Designing a minibinder against TusB

The target is the sulfurtransferase TusB from Gammaproteobacteria.

Target sequence: MILHTVNKPPSHAALSDCLAVMASDDLMLLIEDGVYCLHEVSGDSRVHVLTPDLEARGLWDRLPAELTAVDYAGFVGLCTRVNKIKTWA

Starting binder sequence: SRLRELVEELFEDIKEELIEARDEIKEKYPDPEEARRYAKYKIIESFKDILNYLMEEYGDDEEDEEEIIELSRSDAIALIEDDSFFNELFNLNN

All structures and effects on binding described here are computed predictions, and none has been confirmed by experiment.

1. Claim: mutating the binder's Arg37 to Tyr and Ile44 to Thr improves predicted binding. Agree or disagree? Disagree; it is far worse. In the starting design, these second-helix residues supply a salt bridge to target Asp53 (Arg37) and packing against target Phe75 and Val76 (Ile44). The variant has no reliable pose. Lost charge or lost hydrophobic surface could be responsible, and the start remains the incumbent, the best design so far.

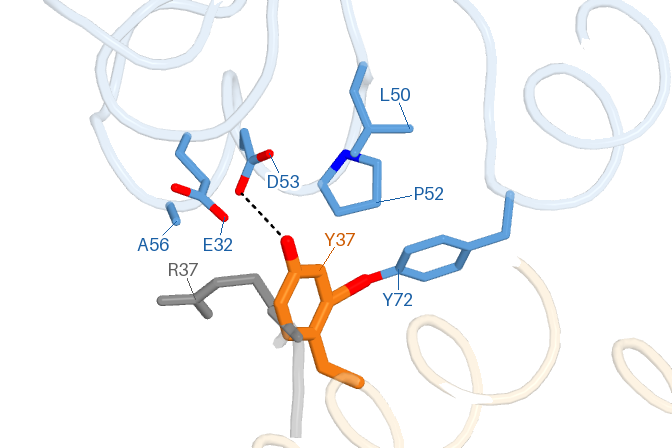
Arg37 to Tyr near target Pro52, Asp53 and Tyr72, with the old side chain gray, the new one orange and target residues blue. Here and below, any dashes link polar atoms that lie close in one sampled model; the discussion ignores those that don't recur across predictions.

2. Would Lys40 to Leu with Leu51 to Asn hurt predicted binding? Yes, severely. On the binder's second helix, Lys40 lies against target Tyr72 and Leu51 against target Thr80. The variant cannot be placed with confidence. Polar asparagine may be a poor substitute for leucine's packing, but neither mutation is tested alone.

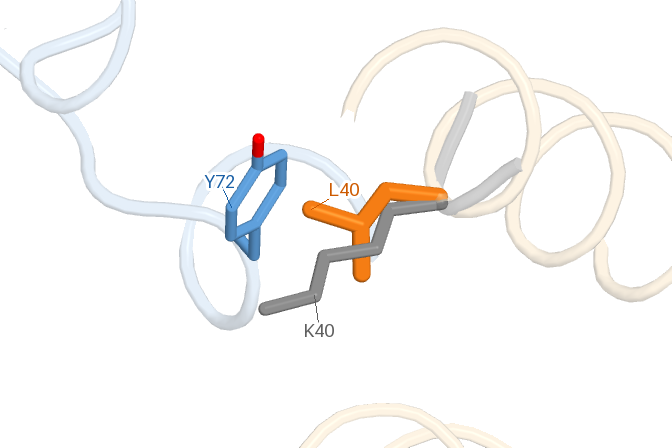
Lys40 to Leu beside target Tyr72, with the variant laid onto the earlier design's pose.

3. Do Tyr41 to His, Ile44 to Tyr, Phe47 to Trp and Leu51 to His make a better binder? No, a far worse one is predicted. The original second-helix residues cover target Ile31, Phe75, Val76, Cys79 and Thr80, and Tyr41 hydrogen-bonds to target Thr87. No dependable pose emerges, perhaps because bulkier or more polar rings fit this largely hydrophobic surface badly.

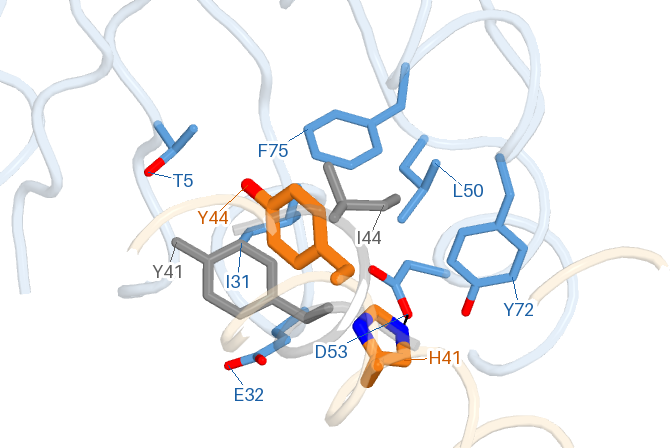
Ile44 to Tyr and Tyr41 to His near target Ile31, Tyr72 and Phe75.

4. With Tyr38 to His and Phe86 to Leu, would you expect a stronger or weaker binder? Stronger, by prediction. Tyr38, on the second helix, has no steady target contact, whereas histidine hydrogen-bonds to target Glu32. The binder's loop residue Tyr29 also gains packing and a hydrogen bond with Glu32. Position 86, on the fourth helix, makes no lasting contact either way. Donors around the acidic Glu32 plausibly explain the gain, though the mutations are not separated. This variant becomes the incumbent.

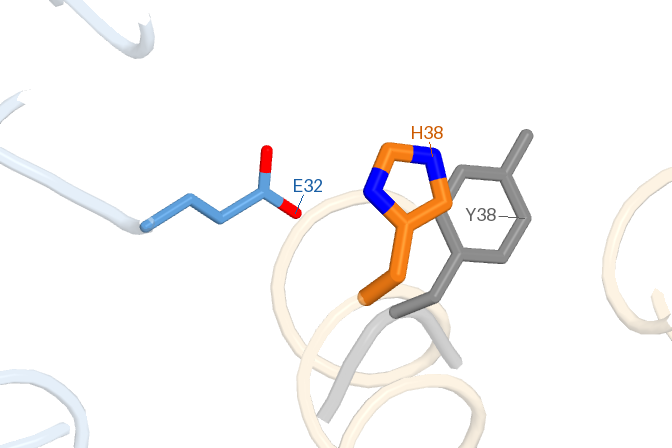
Tyr38 to His beside target Glu32.

5. Do His38 to Phe and Lys48 to Phe damage binding? They do; predicted binding suffers. Phe38 cannot hydrogen-bond to target Glu32, and binder Tyr29 loses its hold there too. Lys48, on the second helix, donates hydrogen bonds to the backbone of target Cys79 and Val82; phenylalanine packs in the same place without them. Either loss of polar contact could matter.

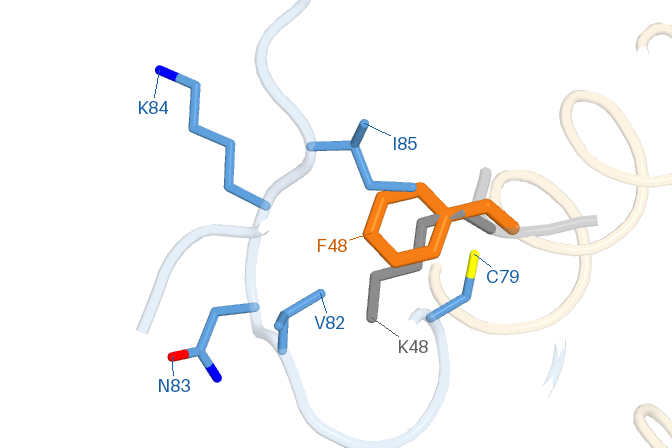
Lys48 to Phe near target Cys79, Val82, Lys84 and Ile85.

6. Is the Tyr41 to Phe variant worth synthesizing for tighter binding? No, it is predicted to bind far worse. Removing the hydroxyl removes hydrogen bonds to target Thr5 and Thr87. The ring stays against target Ile31 and Phe75 but now also meets Glu32, Leu50 and Asp53, while binder Tyr29 lets go of Glu32. In this background, the hydroxyl may help position the ring and its neighbors.

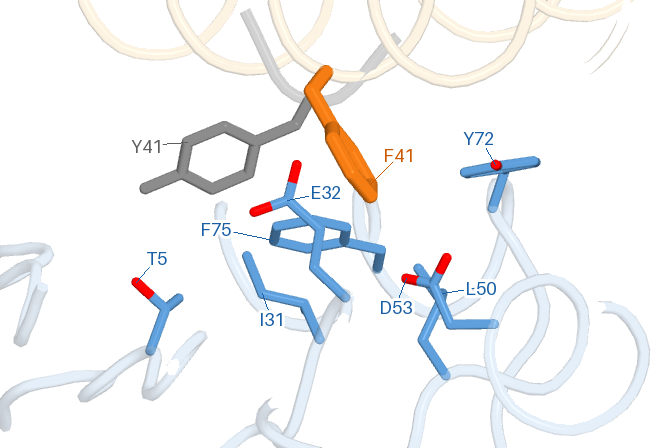
Tyr41 to Phe among target Thr5, Ile31, Glu32, Asp53 and Phe75.

7. Claim: Lys40 to Met, Ile44 to Phe, Asn52 to Ser and Arg73 to Val together beat the incumbent. Agree or disagree? Disagree; predicted binding is much weaker. In the incumbent, Lys40 meets target Tyr72, Asn52 grazes target Asn83, and Ile44 and the third helix's Arg73 both rest on target Val76. The variant's pose is uncertain. Crowding at position 44 is one possible cause among several.

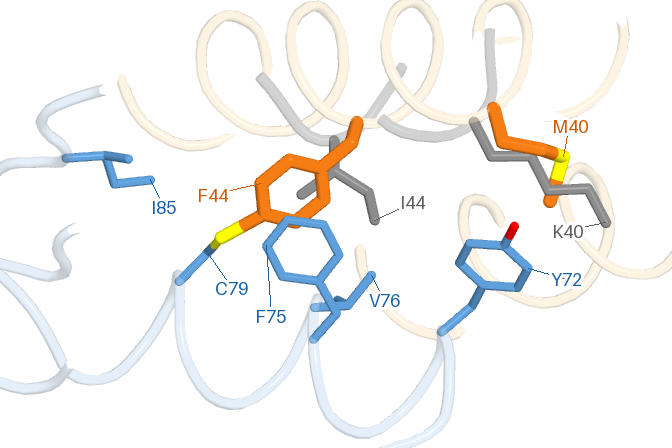
Ile44 to Phe and Lys40 to Met near target Tyr72, Phe75 and Val76.

8. Before ordering Leu6 to Lys with Lys48 to Met, should you expect binding to suffer? Yes, the predicted loss is large. Position 6, on the first helix, has no steady target contact before or after. Met48 still packs against target Cys79, Val82 and Ile85 but lacks the amine that bonds to their neighboring backbone, and binder Tyr29 leaves target Glu32. Packing alone seems insufficient at 48, although Lys6 might also disturb the binder's fold.

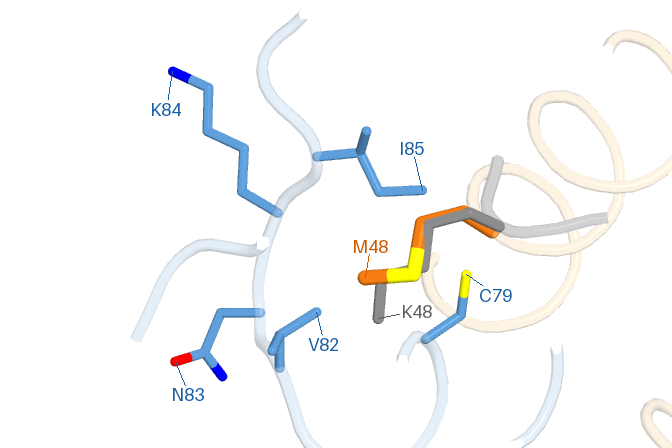
Lys48 to Met near target Cys79, Val82, Asn83 and Ile85.

9. Does Asn93 to Pro make this a better binder? Yes, it is predicted to. Neither residue, in the loop at the binder's C-terminus, contacts the target steadily. Binder Glu34 moves near the like-charged target Glu32, which hardly explains an improvement. Proline may restrain the tail, but that is conjecture. This variant becomes the incumbent.

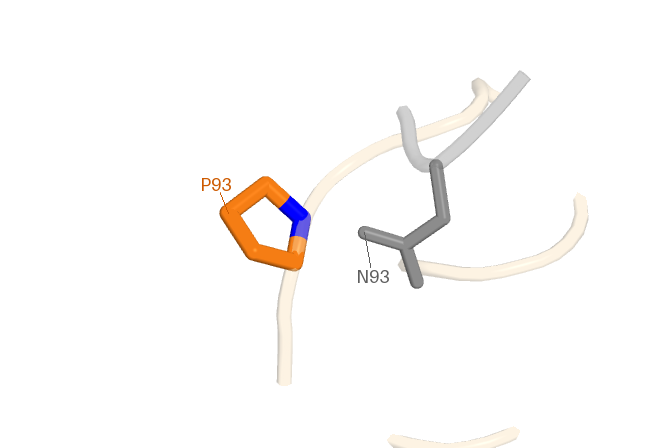
Asn93 to Pro, with the old binder laid onto the new pose and no target residue close enough to draw.

10. If Arg37 becomes Lys, is the result stronger or weaker? Much weaker, in the model. Lysine keeps the salt bridge to target Asp53 and, like arginine, sits near the positive target Arg57. However, it loses packing against target Pro52, and binder Tyr29 disengages from target Glu32. Keeping the charge is apparently not enough, and the surrounding contacts may matter more.

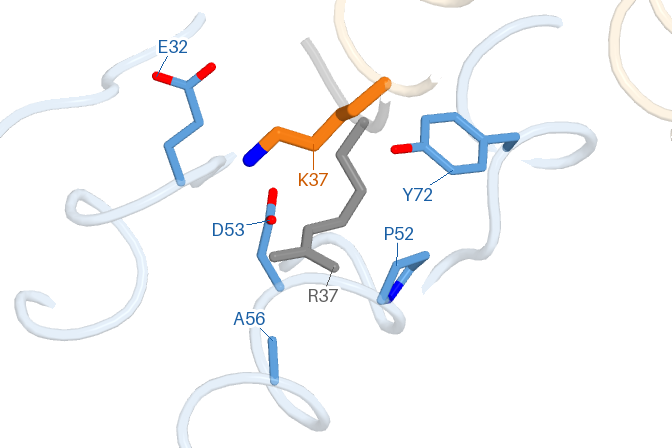
Arg37 to Lys near target Glu32, Pro52 and Asp53.

11. Assess whether Tyr29 to Leu with Arg37 to Met damages binding. It does; predicted binding falls sharply. Leu29 gives up tyrosine's packing and hydrogen bond with target Glu32. Met37 only brushes target Asp53 and Tyr72, with no salt bridge, and binder Glu34 loses its own salt bridge to target Arg57. Nonpolar side chains seem ill suited to this charged region, though the blame cannot be divided.

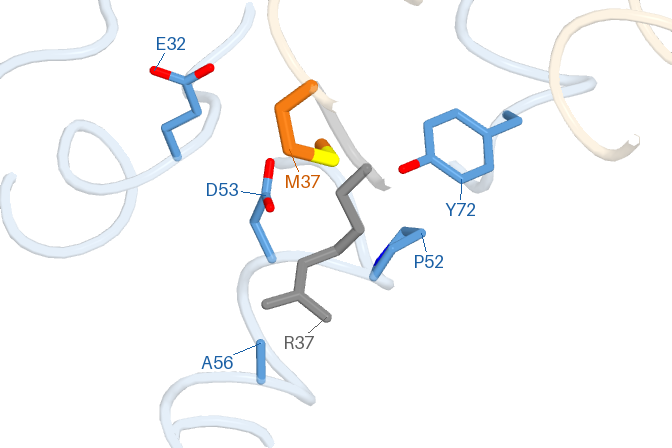
Arg37 to Met near target Pro52, Asp53 and Tyr72.

12. Is Phe47 to Ala worth making if the goal is tighter binding? Probably not; predicted binding looks unchanged. Alanine gives up the ring's packing against target Val76, Cys79 and Thr80, while Ala76 on the binder's third helix gains contact with target Val76. That may compensate, or the ring may contribute less than its contacts suggest. The incumbent keeps Phe47.

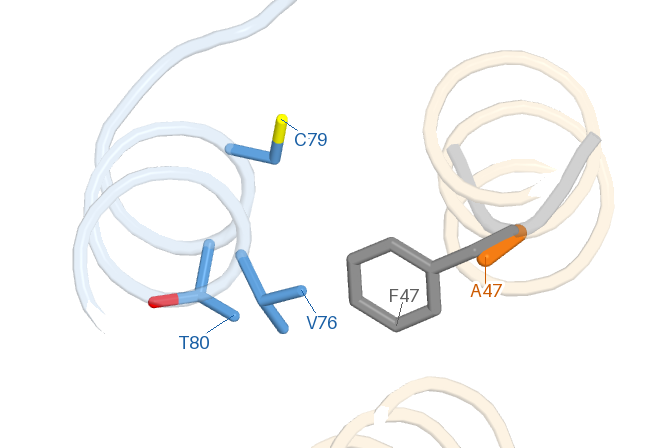
Phe47 to Ala beside target Val76, Cys79 and Thr80.

13. Claim: Tyr29 to Gln, His38 to Tyr, Ile44 to Tyr and Ile80 to Lys improve on the incumbent. Agree or disagree? Disagree; the prediction is far worse. The mutations replace the hydrogen-bond partners of target Glu32, enlarge the residue against target Phe75 and Val76, and put a charge where the third helix's Ile80 meets target Tyr72. With no trustworthy pose, the cause stays unresolved.

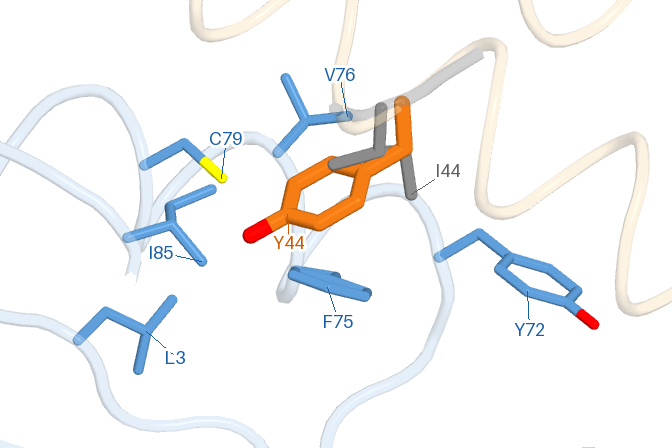
Ile44 to Tyr near target Phe75, Val76 and Cys79, with the variant laid onto the earlier design's pose.

14. Would Tyr29 to His with His38 to Asn hurt binding? Yes, badly, according to the prediction. Both new side chains can donate hydrogen bonds, yet neither keeps a steady contact with target Glu32. Binder Glu34 also loses its salt bridge to target Arg57. The shorter replacements suggest that reach and geometry matter as much as polarity.

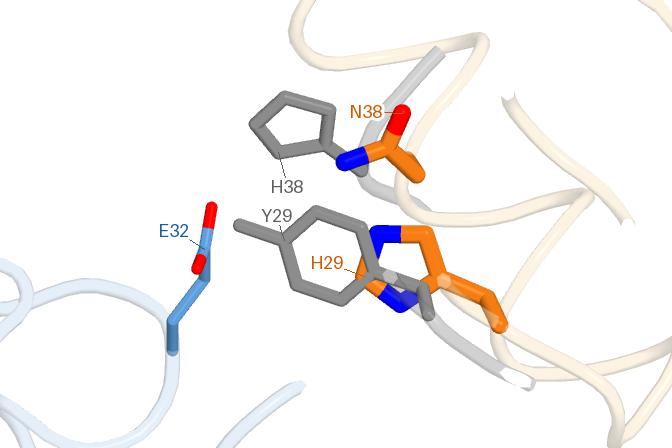
Tyr29 to His and His38 to Asn beside target Glu32.

15. Do Arg37 to Glu and Glu45 to Leu make a better binder? No, predicted binding is about the same. Glu37 leaves target Pro52 and Asp53 to pack against and hydrogen-bond with target Tyr72. On the same helix, Leu45 packs against target Ile85, where glutamate only grazed target Thr87. These gains may offset the lost salt bridges of binder Arg37 and Glu34, so a positive charge at 37 is not indispensable. The incumbent stands.

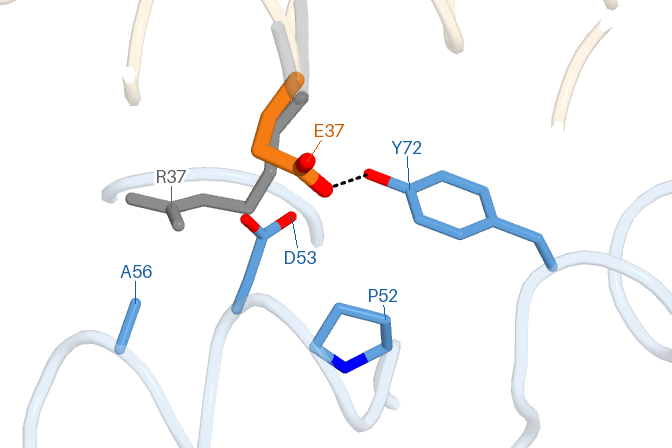
Arg37 to Glu near target Pro52, Asp53 and Tyr72.

16. Would you call a variant with Lys40 to Ala, Tyr41 to Phe, Ser72 to Ala and Ile77 to Leu stronger or weaker? Stronger, as modelled. Ala40 still touches target Tyr72. Tyr41, which in this incumbent hydrogen-bonds to target Asp53, gives way to a phenylalanine seated against target Ile31 and Phe75. On the third helix, Leu77 packs against target Ala73 and Val76, which isoleucine only skims, and binder position 72 has no steady contact. Better hydrophobic fit is a plausible reason, but no mutation can claim the credit. Phe41 alone fared badly in variant 6, so its effect appears to depend on context. This variant becomes the incumbent.

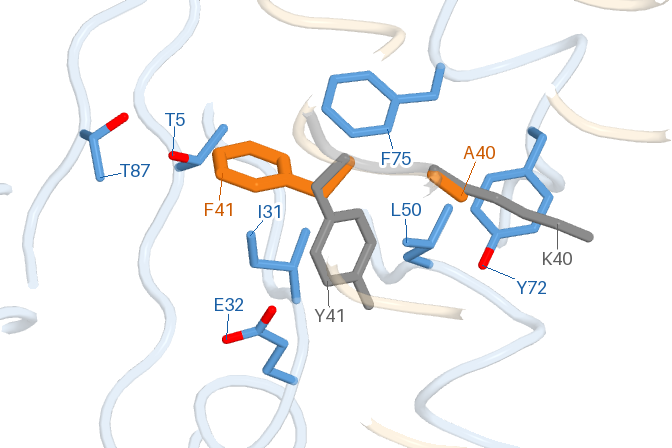
Tyr41 to Phe and Lys40 to Ala near target Ile31, Tyr72 and Phe75.

17. Do Arg37 to Lys, Phe41 to Val, Phe47 to Leu and Ile80 to Trp damage binding? They do, heavily, in the prediction. The original residues touch target Pro52 and Asp53 (Arg37), Ile31 and Phe75 (Phe41), Val76, Cys79 and Thr80 (Phe47), and Tyr72 (Ile80). The variant finds no convincing pose. Lys37 was already costly alone, and valine may underfill the space at 41.

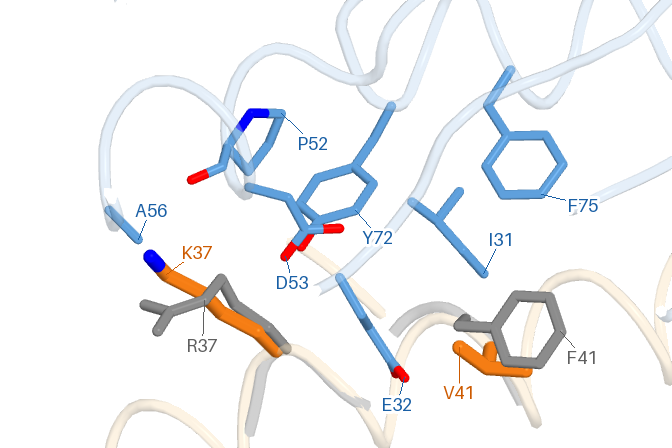
Arg37 to Lys and Phe41 to Val near target Ile31, Asp53 and Phe75, with the variant laid onto the earlier design's pose.

18. Is Ala40 to Lys with Asp75 to Asn worth synthesizing for tighter binding? Probably not; the prediction is comparable to the incumbent's. Lysine packs against target Tyr72 as alanine does, and position 75, on the binder's third helix, has no steady contact in either form. Position 40 seems to accept both residues, which suggests that alanine did not drive the gain in variant 16. Neither mutation is kept.

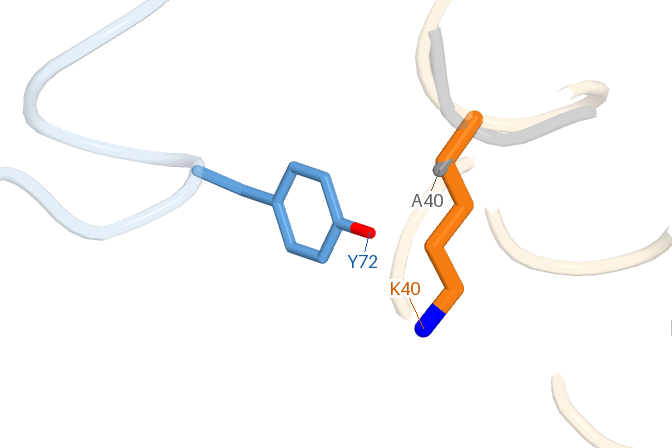
Ala40 to Lys beside target Tyr72.

19. Claim: Ala40 to Leu, Phe41 to Met, Lys48 to Arg and Ile80 to Thr give a better binder. Agree or disagree? Disagree; it is predicted to bind far worse. Leu40 and Met41 keep their predecessors' packing partners. Arg48 retains the backbone hydrogen bonds to target Cys79 and Val82 but no longer packs against those residues, and Thr80 loses touch with target Tyr72. Poorer packing may be the cause, although no single mutation is isolated.

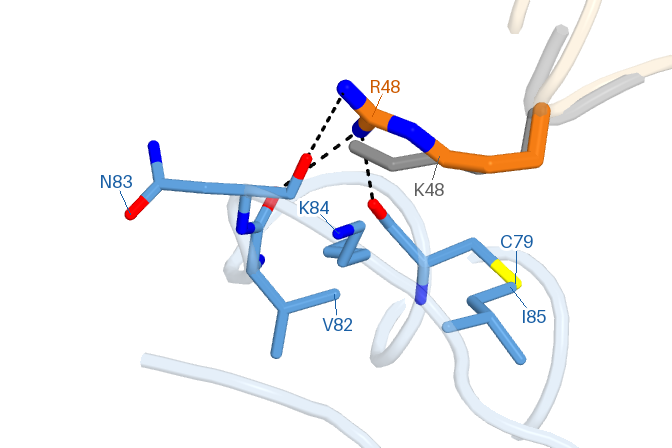
Lys48 to Arg near target Cys79, Val82 and Ile85.

The best design overall is variant 16, which is predicted to bind far better than the start, with a confidently modelled interface. It carries Tyr38 to His, Lys40 to Ala, Tyr41 to Phe, Ser72 to Ala, Ile77 to Leu, Phe86 to Leu and Asn93 to Pro.

Final binder sequence: SRLRELVEELFEDIKEELIEARDEIKEKYPDPEEARRHAAFKIIESFKDILNYLMEEYGDDEEDEEEIIELARSDALALIEDDSFLNELFNLPN

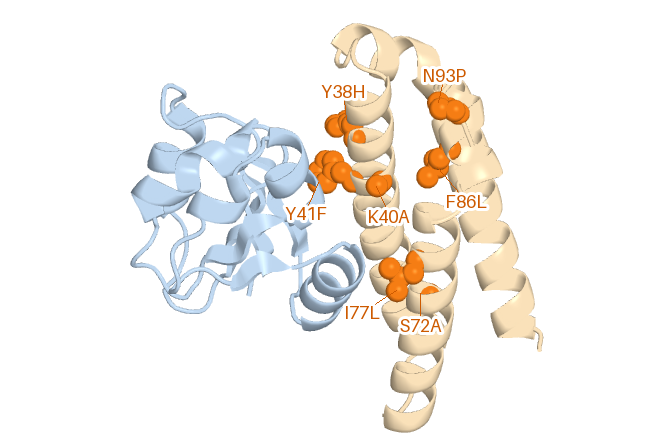
The whole final complex, with the target pale blue, the binder pale orange and side chains that differ from the start as orange spheres.

The predictions favor a hydrophobic center held between polar anchors. In the center, they favor an aromatic ring at binder position 41 against target Ile31 and Phe75, with the choice of phenylalanine or tyrosine depending on context. Around it, aliphatic side chains suit the target's helix: Ile44 against Phe75 and Val76, Leu51 against Thr80, Leu77 against Ala73 and Val76, and Ile80 against Tyr72. Binder positions 40 and 47 both tolerate alanine.

At one edge, the predictions favor binder Tyr29 and His38 as hydrogen-bond donors to target Glu32; every variant that loses the Tyr29 contact fares worse. Nearby, binder Arg37 pairs with target Asp53, although glutamate at 37 is tolerated alongside Leu45. At the other edge, they favor Lys48, which both packs against target Cys79 and Val82 and bonds to their backbone.

The predictions argue against lysine at binder position 37 and against shorter or nonpolar partners for target Glu32. They also discourage replacing Lys48 or putting an aromatic or polar residue at 44, though that evidence comes only from combined mutations.